The target is a DUF362 domain-containing protein, or a domain of it: MCYYTGLGMTASGLASCAWPGSWTETEQQMERNSESSYYANTEPGLAGKEPTDTSKVFMVKTRNREEGVKRLLTLLGPLAYEGKTILVKPNFNTADPAPGSTHNDTLRQLLIELKAAGPSSIAVGERSGPPLTENVLKQKGVIELWEQLGITLINYDKLSPDGWVKFWREGLHWKDGFYVAKPVLDADVNIGTCTLKTHAYGGVFSMSLKLAVGITPRRGYSLMSELHSSPHMGKMIAEINLAYTPDFVLMDGVDVFVDGGPDRGTSREANVMLLSRDRIALDAVGLAILKDLGSNREIMEVPIFKQEQISRAVELGLGVRNADQIEIITDDKESKQYASRLEKILRE

The starting design is a 91-residue minibinder: MEVELTIEEGKEKEVELDNIKLKIKFKDDLLEVKIYRKDDPEEKEKGSFGFTPYVDGEEAVEEFKVDDKVFELVAIREGDKIKVKAEKIKD

Folding the sequences together gives this model.
Amino acid sequence: MCYYTGLGMTASGLASCAWPGSWTETEQQMERNSESSYYANTEPGLAGKEPTDTSKVFMVKTRNREEGVKRLLTLLGPLAYEGKTILVKPNFNTADPAPGSTHNDTLRQLLIELKAAGPSSIAVGERSGPPLTENVLKQKGVIELWEQLGITLINYDKLSPDGWVKFWREGLHWKDGFYVAKPVLDADVNIGTCTLKTHAYGGVFSMSLKLAVGITPRRGYSLMSELHSSPHMGKMIAEINLAYTPDFVLMDGVDVFVDGGPDRGTSREANVMLLSRDRIALDAVGLAILKDLGSNREIMEVPIFKQEQISRAVELGLGVRNADQIEIITDDKESKQYASRLEKILRE
Amino acid sequence: MEVELTIEEGKEKEVELDNIKLKIKFKDDLLEVKIYRKDDPEEKEKGSFGFTPYVDGEEAVEEFKVDDKVFELVAIREGDKIKVKAEKIKD
């Protein structure tokens, strides 16, 4: 839950973050924000699972992204979104073709299905990685499509300083916590879309847990410099996930990277799409898929639940604790056969 | 303190800035940057990142930290070349 002190979020401090010449101004804005920051979001969605609890990962074999989205949502069941505000977080770290970024067809079909569930509004919110978010959105060619579907676009690069809320909790590897885009905290429903890939520049892989990096500010708060220089990067990525709990994440594994990434890498056609309400379970199955396809040393030589992002998320109580708590749910024979193979890999 | 350079496809450049050394490689439209302390005889990598600036005028920004110092790198696509500027922004 967020609250403000009377000190801080004034219009006079709202100059947007700008390229290098604004460092001092940004620092002043951070000081004001820290005095009015939300500190006590201590356990949003953080009930640890009991040893006998399970989480479902819905999985379908397909190369047709529209079909895959429809099949996954059918398996999930009815969406209780009538009258709700929905915020969707894609992976638009860059504008590179899938799996470098969320495929336009996957996101479009998801948005159509969400709209049919009767929400009061749908927004897509994003903060891209190195490239400016505005440029990524133009290159993806999605701005006009969102307008036609009645979808609100929230470019987090354009948020004023009072659009960022500080999250802090004892025991984080973030020295002084981190900031989260206020729209994420304000939405009734958060939904993610991710790709299935390795990540060559730290963190080993980029799936549902790593989506959370894009709900933090790009610059002017020293967070990205802290993250990328840390020997605890995987733990810090997992820790951002304390700040929000998406109702589900949809993982597009039609094409995947088995090496390299996040932008460009060694591609494979996995022809699989997944969905789960449990980010740990989802990413664990994603890692099993990478192991099945043959991936790099950092994937192949590390047990899934020993991956740093996964093990830290388990410690934080963000989902399942081990492979025995994961159920892979399918809708046809081909998918069931693949699920059986993945269940063996999950337990190795 | 700041440095500026231009790099062409297929080239590598090495530049020093304050207490760091940057190794910059541009190949197949991927700009890759690796970060080192300039006085480290073991050349232990302190970080790396990459991106693909496909469009002329496309700008990308990355912030990174070595020790207690914060740096910013800006890369801009200019035709067949990438203009790179790196700057220490906080001691």

The site spans loops and helices of the target. Binder strand 6 runs along a target loop, with binder E59 and V61 making backbone hydrogen bonds to target L132 and P130, then continues past target S225 and H228. Binder E32 and S48 meet target Y201, binder loops reach target D96, Q139 and R264, and binder E72 forms a salt bridge with target R219.

All structures and binding outcomes here are computational predictions, not experimental measurements. Each design is made from the template, meaning the best design so far, initially the starting sequence. Residues belong to the binder unless marked as the target's.

## Design 1

The mutant with E to M at position 59 and E to N at position 63 is predicted to bind less avidly than the template. In strand 6, E59 lies against target L132 and E63 against target S225. The variant cannot be placed reliably, so its contacts are unknown, and neither substitution can be singled out.

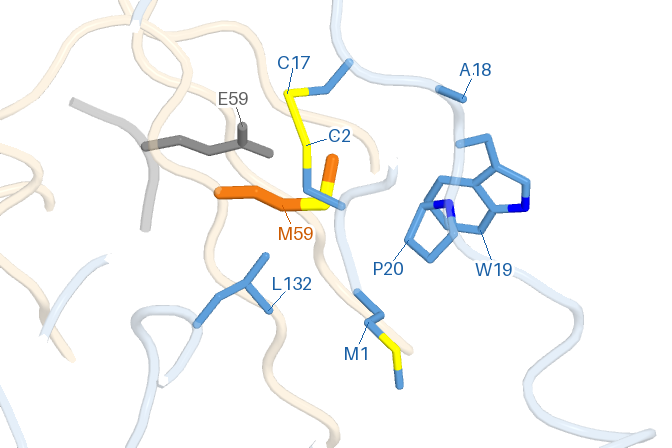
E to M at position 59 near target L132 and W19, with the old side chain gray, the new one orange and target residues blue. Dashes in these pictures mark polar contacts in a single prediction; the description keeps to bonds found in a majority of the models.

## Design 2

E to R at position 58 strongly disfavors predicted binding. E58, in strand 6, only grazes target P131, N135 and Q139, and the arginine variant has no dependable pose. This patch may tolerate a long, positive side chain poorly.

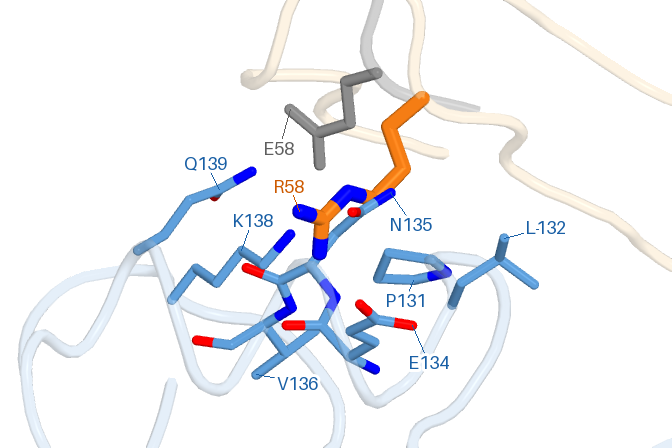
E to R at position 58, laid onto the template's pose near target P131, N135 and Q139.

## Design 3

For E to W at position 32 with K to M at position 90, the computed verdict is a greatly impaired binder. E32, in strand 4, hydrogen-bonds to target Y201 and rests against it, while K90, in strand 8, has no lasting contact. The new arrangement is uncertain, but replacing a hydrogen-bond acceptor with a bulky ring is a plausible cause.

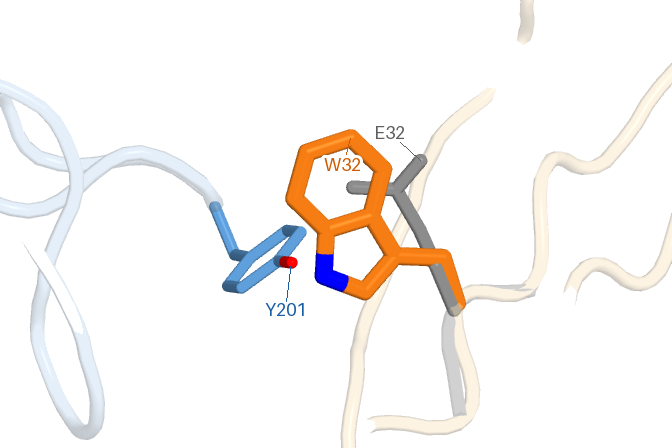
E to W at position 32, laid onto the template's pose beside target Y201.

## Design 4

S to K at position 48 with Y to K at position 54 yields a binder expected to grip far more firmly. In strand 5, K48 leans on target Y201 as serine does. Loop residue Y54 hydrogen-bonds to target D96 and R264, whereas K54 forms a salt bridge with target D96 and touches target Q139.

The binder also shifts, bringing F49 against target H228 and ending the packing of E59 on target L132. The new charge pair is an attractive explanation, though the substitutions are not tested separately. Both carry forward into the new template.

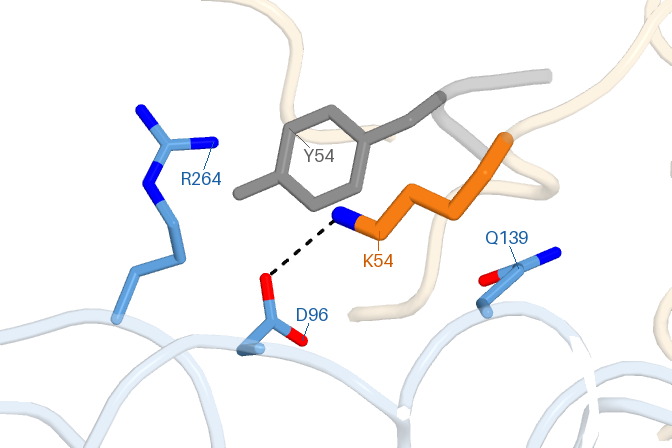
Y to K at position 54, with target D96, Q139 and R264.

## Design 5

With F to S at position 64 and E to Y at position 72, predicted affinity is essentially unaltered. Position 64, in strand 6, skims target S225 either way. In strand 7, Y72 gives up the salt bridge to target R219, while elsewhere E63 gains a hydrogen bond to the backbone of target S225. These changes may offset each other, and the template stays.

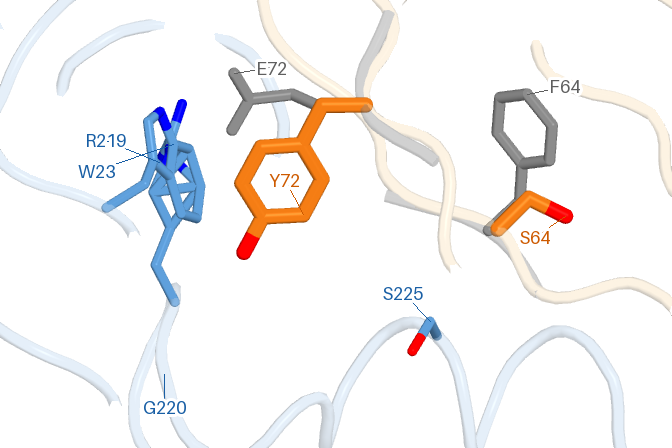
E to Y at position 72 and F to S at position 64 near target R219 and S225, with the template laid onto the new pose.

## Design 6

Once E to D at position 58 is made, the binder is expected to grip more loosely. In this template, E58 hydrogen-bonds to target N135 and Q139, and aspartate keeps both bonds. Being one carbon shorter, it may reach them less comfortably, but the contacts themselves do not explain the loss.

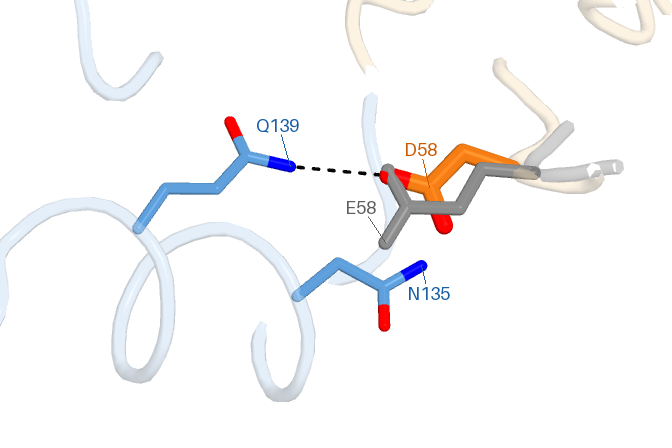
E to D at position 58, with target N135 and Q139.

## Design 7

The mutant with D to K at position 28 and E to D at position 58 is predicted to bind less avidly. Loop position 28 bonds to target R264 through its backbone, which lysine preserves. D58 keeps its partners, and E59 regains its packing on target L132. Since D58 is unfavorable alone, K28 need not be responsible.

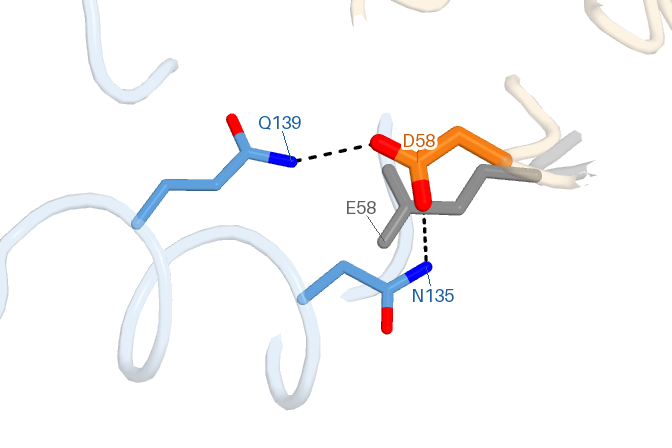
E to D at position 58, beside target N135 and Q139.

## Design 8

K to P at position 46 with K to V at position 48 disfavors modelled binding. Position 46 has no steady partner before or after, and V48 still meets target Y201, although the binder shifts. Proline lacks a backbone NH and may disturb strand 5, or valine may suit the tyrosine less well.

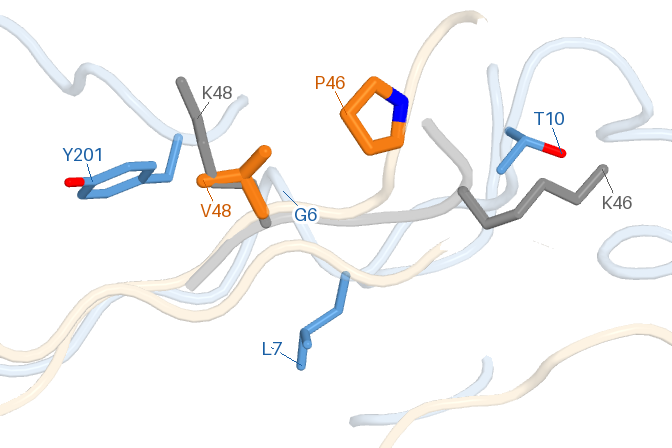
K to V at position 48 and K to P at position 46 near target Y201, L7 and T10, with the template laid onto the new pose.

## Design 9

For E to K at position 58 with D to N at position 80, the predicted verdict is a severely impaired binder. E58 bonds to target N135 and Q139, while loop residue D80 has no stable contact. No trustworthy pose emerges, but the resemblance to design 2 suggests that positive charge is unwelcome at 58.

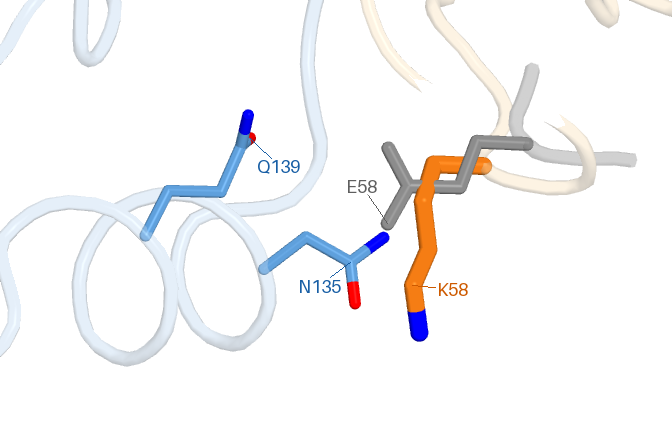
E to K at position 58, with target N135 and Q139.

## Design 10

D to N at position 29 yields a binder expected to grip far less firmly. This loop residue keeps its backbone hydrogen bond to target R264. F49 leaves target H228, while T52, K54 and E59 add contacts with target D263, D96 and L132, respectively. These changes hardly explain so large a loss; perhaps the negative charge matters near the target's arginine.

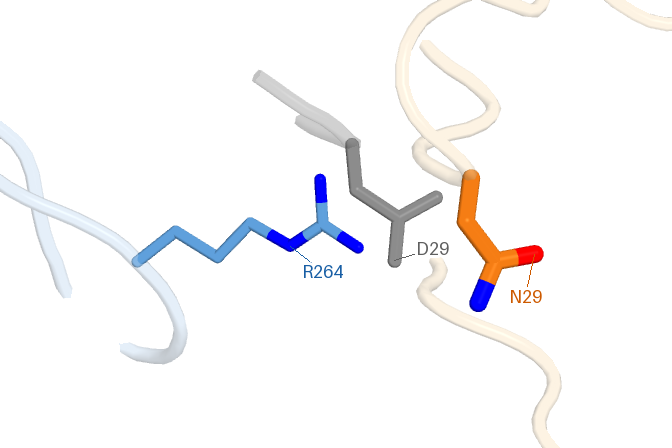
D to N at position 29, with target R264.

## Design 11

With F to R at position 51 and E to D at position 58, predicted affinity is badly compromised. Loop residue F51 rests on target P130, a favorable pairing of aromatic ring and proline, and the variant has no reliable placement. D58 alone costs less, which suggests that arginine at 51 adds to the damage.

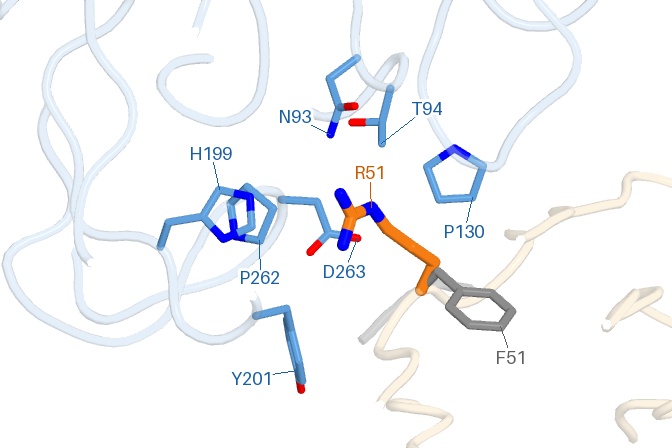
F to R at position 51, with target T94, P130 and D263.

## Design 12

Once G to E at position 50 and K to V at position 65 are made, the binder is predicted to grip much more loosely. Loop residue G50 scarcely reaches target Y201, but E50 presses against it. In strand 6, V65 stays on target S225 and adds a backbone hydrogen bond.

The binder moves, and although F51 and E59 gain contacts, E32 loses target Y201 and D28 loses target R264. The new glutamate may displace E32, but valine could also contribute.

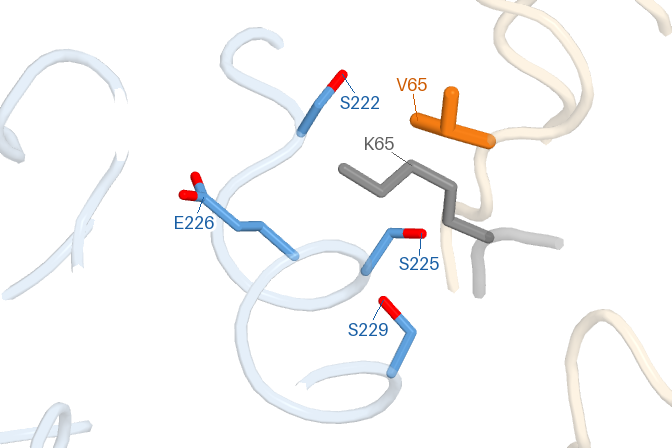
K to V at position 65, with target S222, S225, E226 and S229.

## Design 13

The mutant with K to H at position 54 is expected to bind less avidly. The salt bridge to target D96 becomes a hydrogen bond, packing on target Q139 disappears, and F49 leaves target H228. Histidine is shorter and mostly neutral, so this supports a role for lysine's charge and reach.

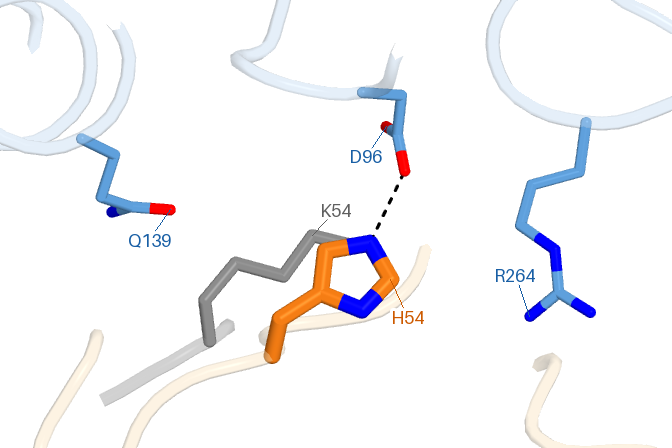
K to H at position 54, with target D96, Q139 and R264.

## Design 14

A to I at position 60 with V to L at position 70 strongly disfavors computed binding. A60 sits on target P130, and isoleucine extends to target P131 too. Position 70, in strand 7, only brushes target S222 and S225 either way. Bulk at 60 may crowd the neighboring backbone pairing, though its effect is not isolated.

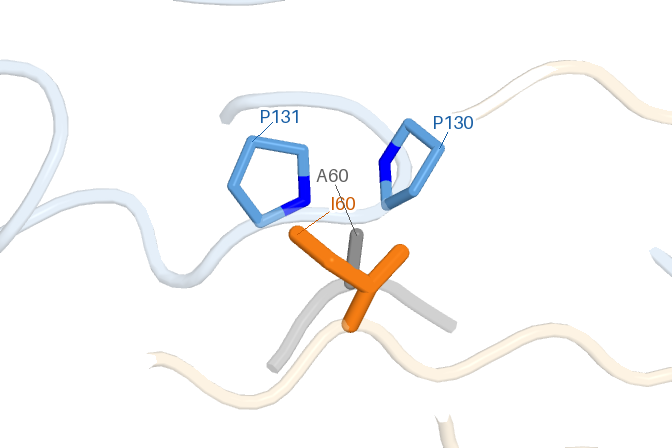
A to I at position 60, with target P130 and P131.

## Design 15

For E to I at position 32, the predicted verdict is an impaired binder. Isoleucine still lies against target Y201 but cannot hydrogen-bond to it, suggesting that nonpolar contact alone is a poorer match for this tyrosine.

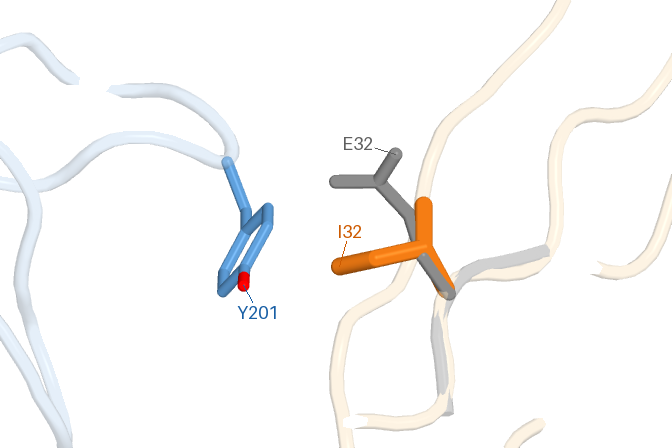
E to I at position 32 beside target Y201, with the template laid onto the new pose.

## Design 16

A to K at position 75 yields a binder predicted to grip more firmly. Neither residue at this strand 7 position keeps contact with the target, so the effect is probably indirect. F51 gains target T94 and P131, E63 gains target M224, and E32 loses its packing on target Y201. This design becomes the template.

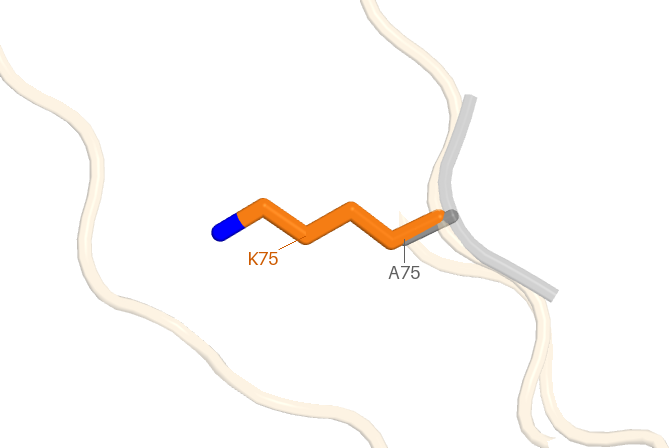
A to K at position 75, with no target residue close enough to draw.

## Design 17

With E to D at position 58 and F to Y at position 64, predicted affinity is improved. Either acid at 58 hydrogen-bonds to target Q139. Where F64 only skims target S225, Y64 settles against target H228 and S229, and E63 trades its contact with target M224 for a hydrogen bond to the backbone of target S225. Tyrosine is the likelier contributor, since D58 alone is unfavorable on an earlier template. Both substitutions carry forward.

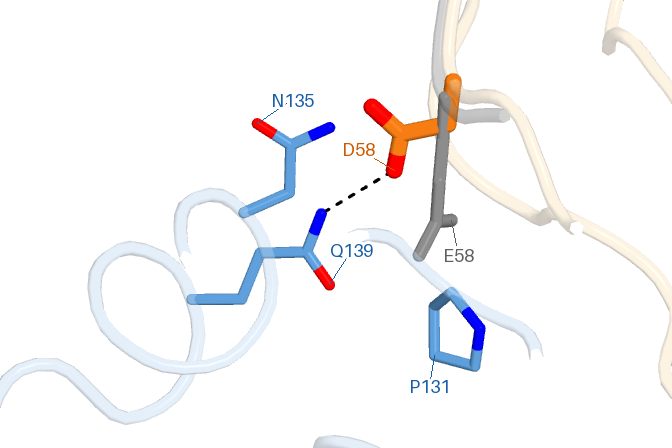
E to D at position 58, with target P131, N135 and Q139.

## What this target wants

Design 17 is the overall best, with far better predicted binding than the start: MEVELTIEEGKEKEVELDNIKLKIKFKDDLLEVKIYRKDDPEEKEKGKFGFTPKVDGDEAVEEYKVDDKVFELVKIREGDKIKVKAEKIKD

It differs from the start by carrying K48, K54, D58, Y64 and K75.

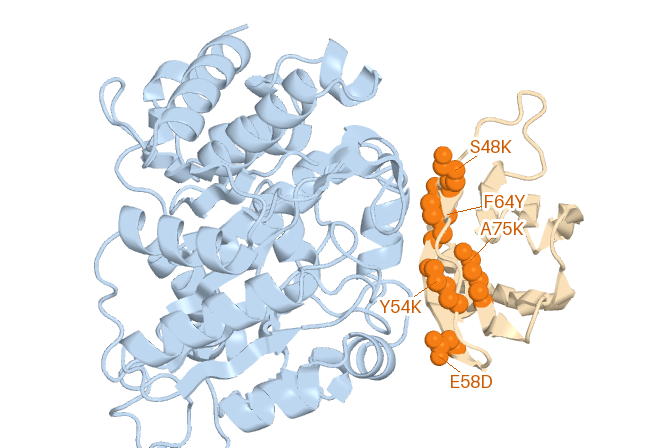
The whole final complex, with the target pale blue, the binder pale orange and side chains that differ from the start as orange spheres.

The predictions favor a binder that pairs the backbone of V61 with target P130 and surrounds that proline with an aromatic F51 and a small A60. They favor lysine at 54 for target D96, a hydrogen-bonding glutamate at 32 for target Y201, and aspartate at 29 near target R264. Position 58 suits an acid facing target Q139, with glutamate ahead of aspartate in the only direct comparison. K75 helps without a steady contact. K48 against target Y201 and Y64 against target H228 and S229 also appear useful, though their evidence, like that for F51 and A60, comes from paired substitutions.

The predictions argue against positive charge at 58 and against losing the charge at 29, 32 or 54. More tentatively, they disfavor arginine at 51, added bulk at 50 or 60, and proline in strand 5.